Interviewer: A lone phenylalanine, the only aromatic residue of the site, sits near the start of our target, the polyhydroxyalkanoate synthesis regulator phasin from Acetoanaerobium.

The target sequence is: MSFMDKMAQTLNKVGEKTSEVANTTKTKMDIAKVKSNVDEKYKLLGELVYTALKENKTVDEQVQAYINEIDILKAEIANLESQLGE

The starting minibinder, 91 residues long, is: DEEEEFREILLGDLYEKLDDDEKEDIRDFFEEIFENYPPEKIAEDFKEFFRGASSDQRYEILAIVALAMELLPEKYKDKIRRIFRILLALQ

Co-folded model of the target and the binder:
Amino acid sequence: MSFMDKMAQTLNKVGEKTSEVANTTKTKMDIAKVKSNVDEKYKLLGELVYTALKENKTVDEQVQAYINEIDILKAEIANLESQLGE
Amino acid sequence: DEEEEFREILLGDLYEKLDDDEKEDIRDFFEEIFENYPPEKIAEDFKEFFRGASSDQRYEILAIVALAMELLPEKYKDKIRRIFRILLALQ
Repeated sequence: MSFMDKMAQTLNKVGEKTSEVANTTKTKMDIAKVKSNVDEKYKLLGELVYTALKENKTVDEQVQAYINEIDILKAEIANLESQLGE
Repeated sequence: DEEEEFREILLGDLYEKLDDDEKEDIRDFFEEIFENYPPEKIAEDFKEFFRGASSDQRYEILAIVALAMELLPEKYKDKIRRIFRILLALQ
């Protein structure tokens, strides 16, 4: 029996039980992805500020750009979370 | 961290919903492929099946792979995790 046939059999056996998981899974996965992007932006912001302070540089515009990006991502999280509450 | 969060979302309560026979079937499937096929073929077969699957089936496949991390012995977990990463990247 080929891999394709065995995998199809496995999906059939658990398909009813996995379908309930899938109802909100796409939205939850999207939230997790956006939260991961927020974390990466925080990391980049921290690295920017750390380096700038070590080099006595002004980075106000770059800091504001990251803040704006983070605010957009947080708004997207709130929107996606409201979809789960439905 | 990110991968673990995705795994938990996909797994949900599936472990509790499956009976012992269903869990054994999944365990046997993964043990058979890991014991009998080279890693490159396993990866290619999973990618091929995943690409041919509907959006809903792709989430079901990911859930089964996530469940396999709970079901199989430690010696297979790196192999399962690699498959999970590959399929997530295609999603």

What kind of evidence do we have?

Designer: Every structure and binding verdict here comes from computation, not experiment. Each step mutates the binder and is compared with the parent, the best design so far.

Interviewer: We begin in helix 1 with F to N at position 6, which lies against target M29 and A32.

Designer: Predicted binding is essentially unchanged, so the parent stays. The asparagine still reaches target M29 but not A32, suggesting the ring is dispensable.

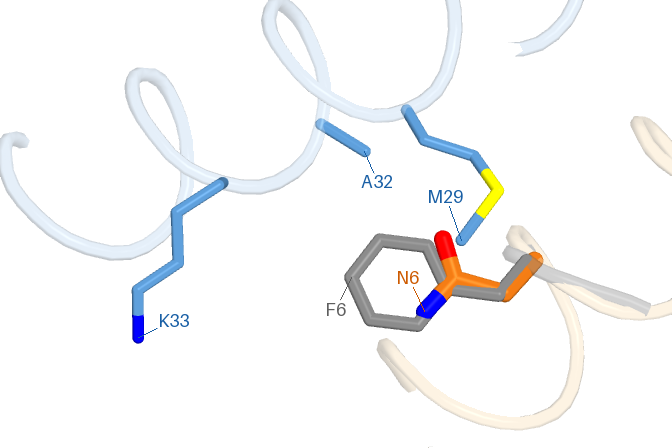
F to N at binder position 6 near target M29, A32 and K33, with the old side chain gray, the new one orange and target residues blue. Throughout, dashed lines are the polar contacts of just the one model drawn; a bond that most other predictions lack is treated as absent in the text.

Interviewer: What about F to M at positions 29 and 46, with E to H at 60? Both rings touch target F3 and M7, binder F29 also meets target K6, and the glutamate touches target T18.

Designer: There is no clear predicted gain or loss, and none is kept. Binder M29 trades target F3 for T10, binder M46 retains both partners, and the histidine meets target L11. Methionine may be greasy and flexible enough to replace these rings.

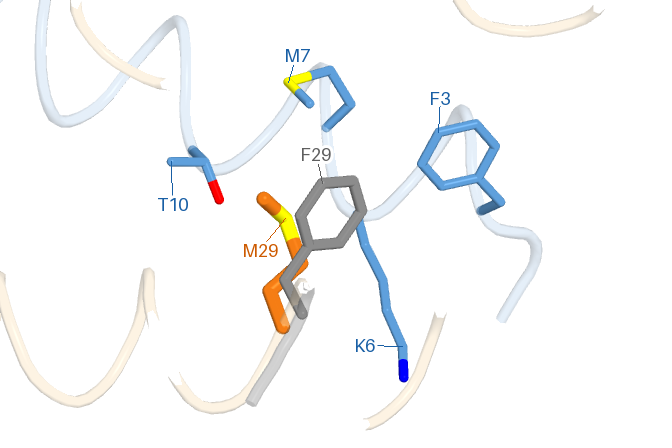
F to M at binder position 29, with target F3, K6, M7 and T10.

Interviewer: Next is E to D at position 32 in helix 2, which leans on target K6 and forms a salt bridge with it.

Designer: Expected affinity holds level, and the parent remains. The shorter aspartate loses the packing but keeps the bridge, so the extra length seems unimportant.

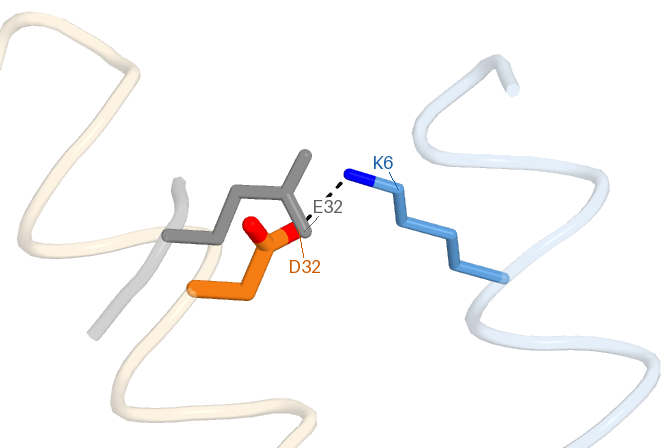
E to D at binder position 32, with target K6.

Interviewer: Now take E to A at position 2, E to L at 32 and F to H at 46. These residues respectively hydrogen-bond to target S36, pair with K6, and touch F3 and M7.

Designer: The set is predicted to weaken binding and is dropped. No reliable bound arrangement emerges. Losing the charge pair or putting polar histidine against a greasy patch could be responsible.

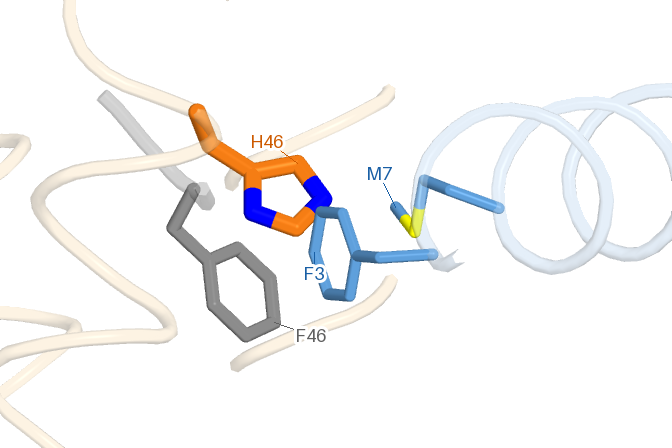
F to H at binder position 46, laid onto the earlier design's pose, with target F3 and M7.

Interviewer: And F to M at position 6, I to E at 9, E to Y at 22 and E to I at 32? The first two touch the target between T25 and A32, while the glutamates pair with its K17 and K6.

Designer: That is a predicted loss, so we keep the parent. The binder's placement becomes uncertain. Removing acids that face lysines is a plausible cause, as is charging the nonpolar position 9.

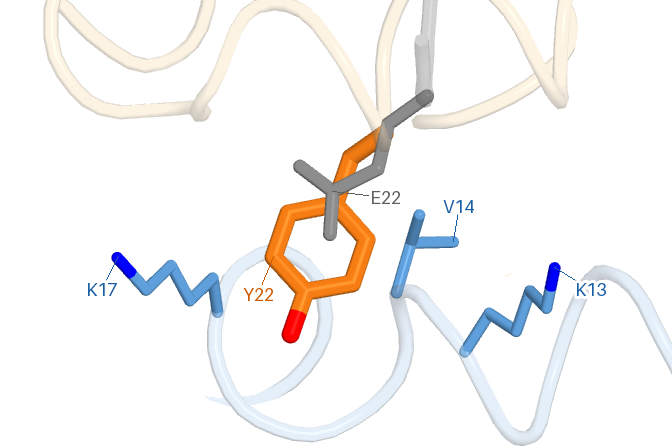
E to Y at binder position 22, with target K13, V14 and K17.

Interviewer: Consider E to Q at position 22, F to Y at 46 and E to D at 48. The originals respectively pair with target K17, touch F3 and M7, and touch M4.

Designer: Although conservative, together they are expected to reduce affinity and are discarded. The complex has no dependable geometry to inspect. Glutamine cannot form a salt bridge, and tyrosine's hydroxyl may suit its oily surroundings poorly.

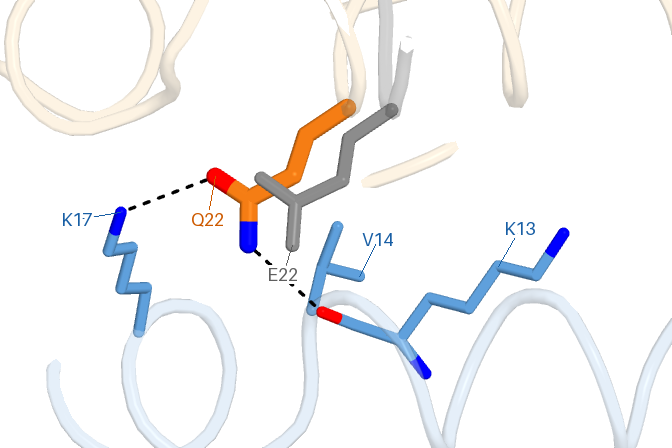
E to Q at binder position 22, with target K13, V14 and K17.

Interviewer: Then come L to V at position 10, K to E at 17, F to L at 49 and E to A at 60. On the target, the leucine touches T25 and M29, the lysine bonds with K17 and E20, the ring covers M4, M7, A8 and L11, and the glutamate meets T18.

Designer: They are predicted to destabilize the complex, and the parent stands. No convincing fit appears. The reversed charge might repel target E20, or the smaller side chains might leave gaps.

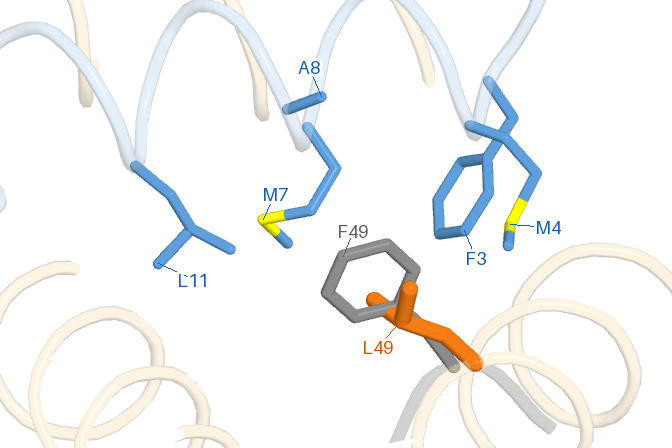
F to L at binder position 49, with target F3, M4, M7, A8 and L11.

Interviewer: How about I to V at position 9, D to W at 45 and F to V at 49? The isoleucine touches target T25 and K28, the aspartate F3, and the ring that patch around M7.

Designer: The trio is predicted to diminish binding and is set aside. Its docking is unresolved. Valine may be too short, or tryptophan too bulky.

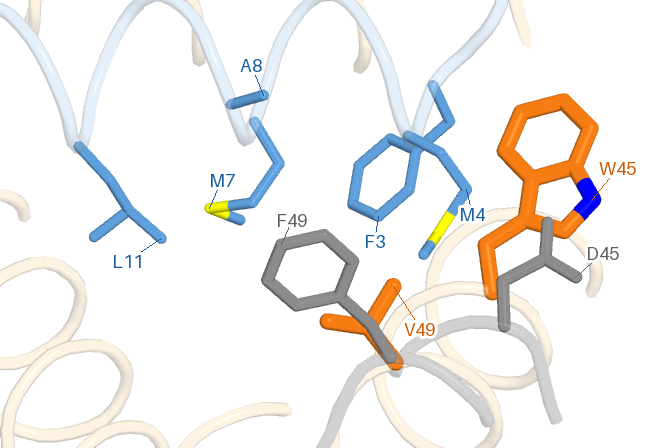
F to V at binder position 49 and D to W at 45, with target F3, M4, M7, A8 and L11.

Interviewer: Suppose we make L to E at position 11, F to L at 46 and I to Y at 61. The leucine only grazes target V21, the ring touches F3 and M7, and the isoleucine meets L11.

Designer: Another predicted loss leaves the parent in place, with no trustworthy new contacts. The added charge or larger ring could disturb the binder's own helix packing, though no mutation is isolated.

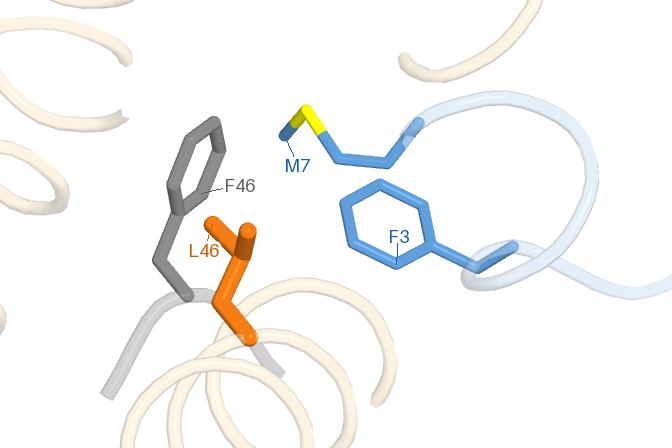
F to L at binder position 46, with target F3 and M7.

Interviewer: What of E to N at position 5, L to W at 10, K to R at 17 and E to A at 60? Their target partners are, in order, A32, T25 with M29, K17 with E20, and T18.

Designer: These are expected to reduce affinity and are not kept. The binder finds no settled position. Tryptophan may crowd the space leucine fills, but that is conjecture.

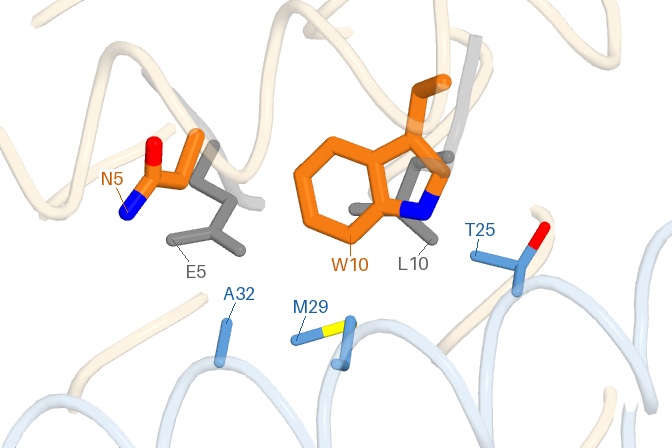
L to W at binder position 10 and E to N at 5, with target T25, M29 and A32.

Interviewer: Now we have E to L at position 2, K to Q at 17, D to F at 45 and F to M at 49. Their target partners are, in order, S36, K17 with E20, F3, and the patch from M4 to L11.

Designer: This combination is predicted to strengthen binding and becomes the parent. Binder L2 lies along target A32, K33 and S36. The glutamine keeps the backbone hydrogen bond to target K17 but loses the salt bridge. Binder F45 meets target F3, while the methionine touches only target M7. Replacing acids with nonpolar groups probably improves the match at both ends of the site, though the credit cannot be divided.

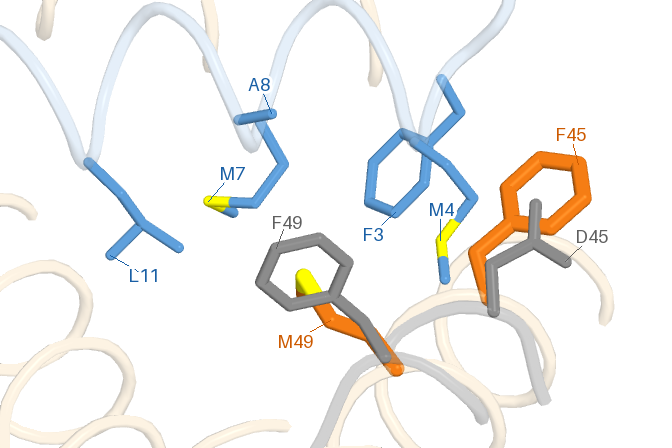
F to M at binder position 49 and D to F at 45, with target F3, M4, M7, A8 and L11.

Interviewer: What does D to Q at position 13 do alone? That helix 1 aspartate has no consistent target contact.

Designer: It is predicted to diminish binding, so aspartate stays. The bound arrangement becomes doubtful, and the contacts do not explain why.

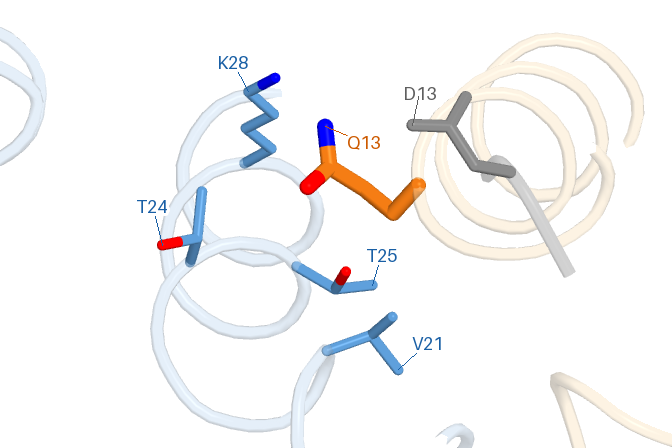
D to Q at binder position 13, with target V21, T24, T25 and K28.

Interviewer: And L to F at position 2, where the leucine lies along target A32, K33 and S36?

Designer: The predicted loss is large, and leucine remains. No credible complex forms in the model. A rigid ring may fit this helix surface less well than a more adaptable chain.

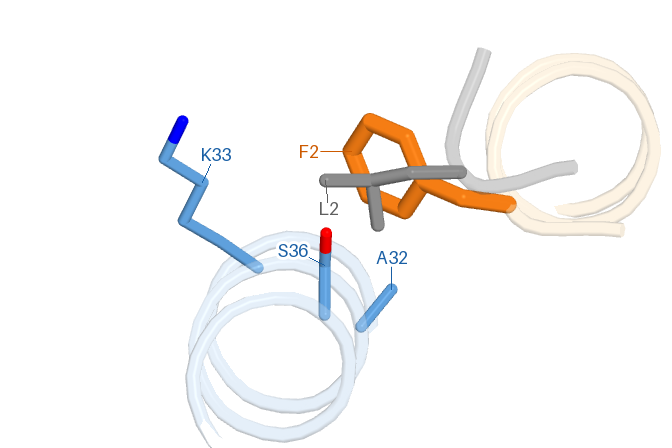
L to F at binder position 2, with target A32, K33 and S36.

Interviewer: We revisit F to N at position 6 in this parent, where the ring still touches target M29 and A32.

Designer: Again predicted binding hardly moves, and the mutation is not kept. Asparagine retains target M29, while binder E5 picks up target A32, perhaps compensating.

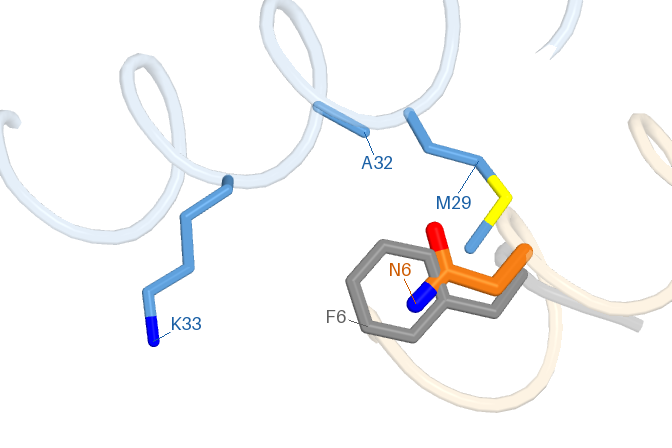
F to N at binder position 6, with target M29, A32 and K33.

Interviewer: Next, L to Y at position 14 in helix 1, where the leucine touches target T18.

Designer: This is predicted to boost binding greatly, giving a new parent. The tyrosine stretches across target V14, T18, V21 and T25. Nearby, binder D13 gains a hydrogen bond to target T25 and a salt bridge with target K28. The broad ring likely covers valine and threonine surface that leucine cannot reach, and this time the credit belongs to one mutation.

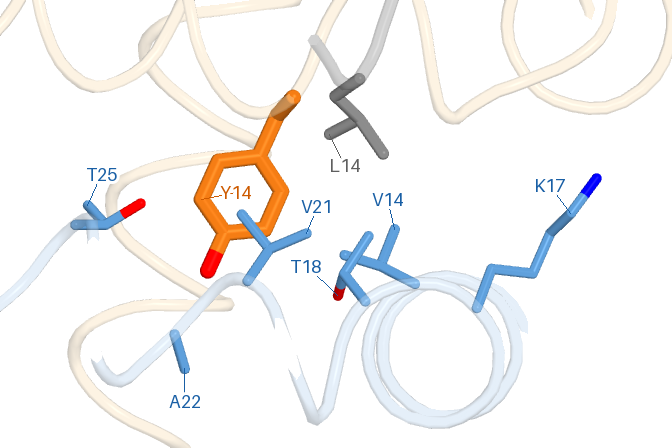
L to Y at binder position 14, with target V14, K17, T18, V21, A22 and T25.

Interviewer: What about I to S at position 26, Q to I at 57 and Y to H at 59? The first two just brush target T10 and L11, and the tyrosine rests against target K26 and M29.

Designer: They are predicted to destabilize the complex severely and are dropped. Histidine keeps the tyrosine's partners, while the other two make no lasting target contact. Elsewhere, binder D19 loses its bridge to target K17, binder F29 loses target F3, and binder I64 loses target M7. Such scattered losses suggest that the binder's helices shift.

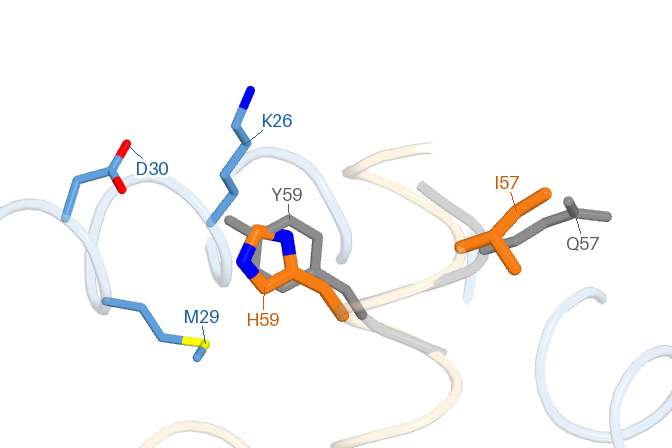
Y to H at binder position 59 and Q to I at 57, with target K26, M29 and D30.

Interviewer: Take F to N at position 6, D to Q at 13 and Y to M at 37. The phenylalanine touches target M29 and A32, the aspartate bonds with T25 and K28, and the loop tyrosine meets F3.

Designer: Together they are expected to enhance affinity, and all are kept. Asparagine holds target M29, and methionine holds target F3. Glutamine gives up the polar bonds but lies against target V21, T25 and K28, while binder M49 and I61 gain target M4 and M7 respectively. That glutamine alone was a predicted loss earlier, so its effect may depend on context, perhaps the neighbouring binder Y14, or the other mutations may outweigh it.

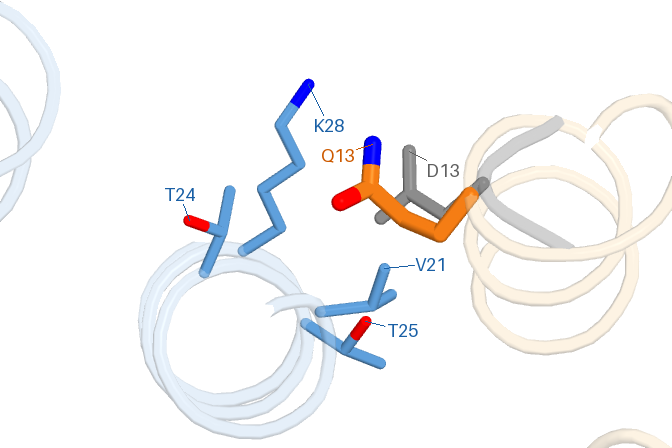
D to Q at binder position 13, with target V21, T24, T25 and K28.

Interviewer: Which design comes out best overall?

Designer: This one, with a confidently modelled interface and a large predicted gain over the start. It carries the new binder residues L2, N6, Q13, Y14, Q17, M37, F45 and M49.

Its sequence is: DLEEENREILLGQYYEQLDDDEKEDIRDFFEEIFENMPPEKIAEFFKEMFRGASSDQRYEILAIVALAMELLPEKYKDKIRRIFRILLALQ

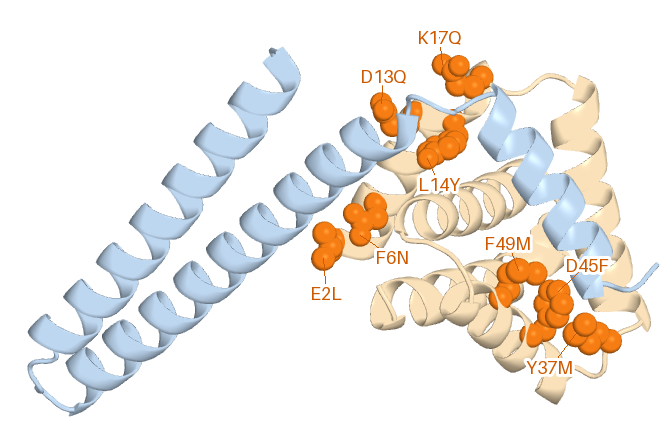
The whole final complex, with the target pale blue, the binder pale orange and side chains that differ from the start as orange spheres.

Interviewer: So what does this target want from a binder?

Designer: The predictions favor nonpolar cover for target F3, M4, M7 and L11, supplied by binder F29, I33, M37, F45, M49, I61 and I64. The clearest single gain comes from tyrosine at binder position 14, against target T18, V21 and T25. Further along, binder L10 and Y59 meet target M29, and position 2 favors leucine over phenylalanine, while position 6 needs no ring. Acids at binder positions 19, 22, 25 and 32 pair with target K17, K13 and K6.

The predictions discourage removing the acids at 22 and 32, putting polar side chains at 46, or changing barely contacting residues that may support the fold. Those warnings come mostly from grouped mutations, so each remains tentative.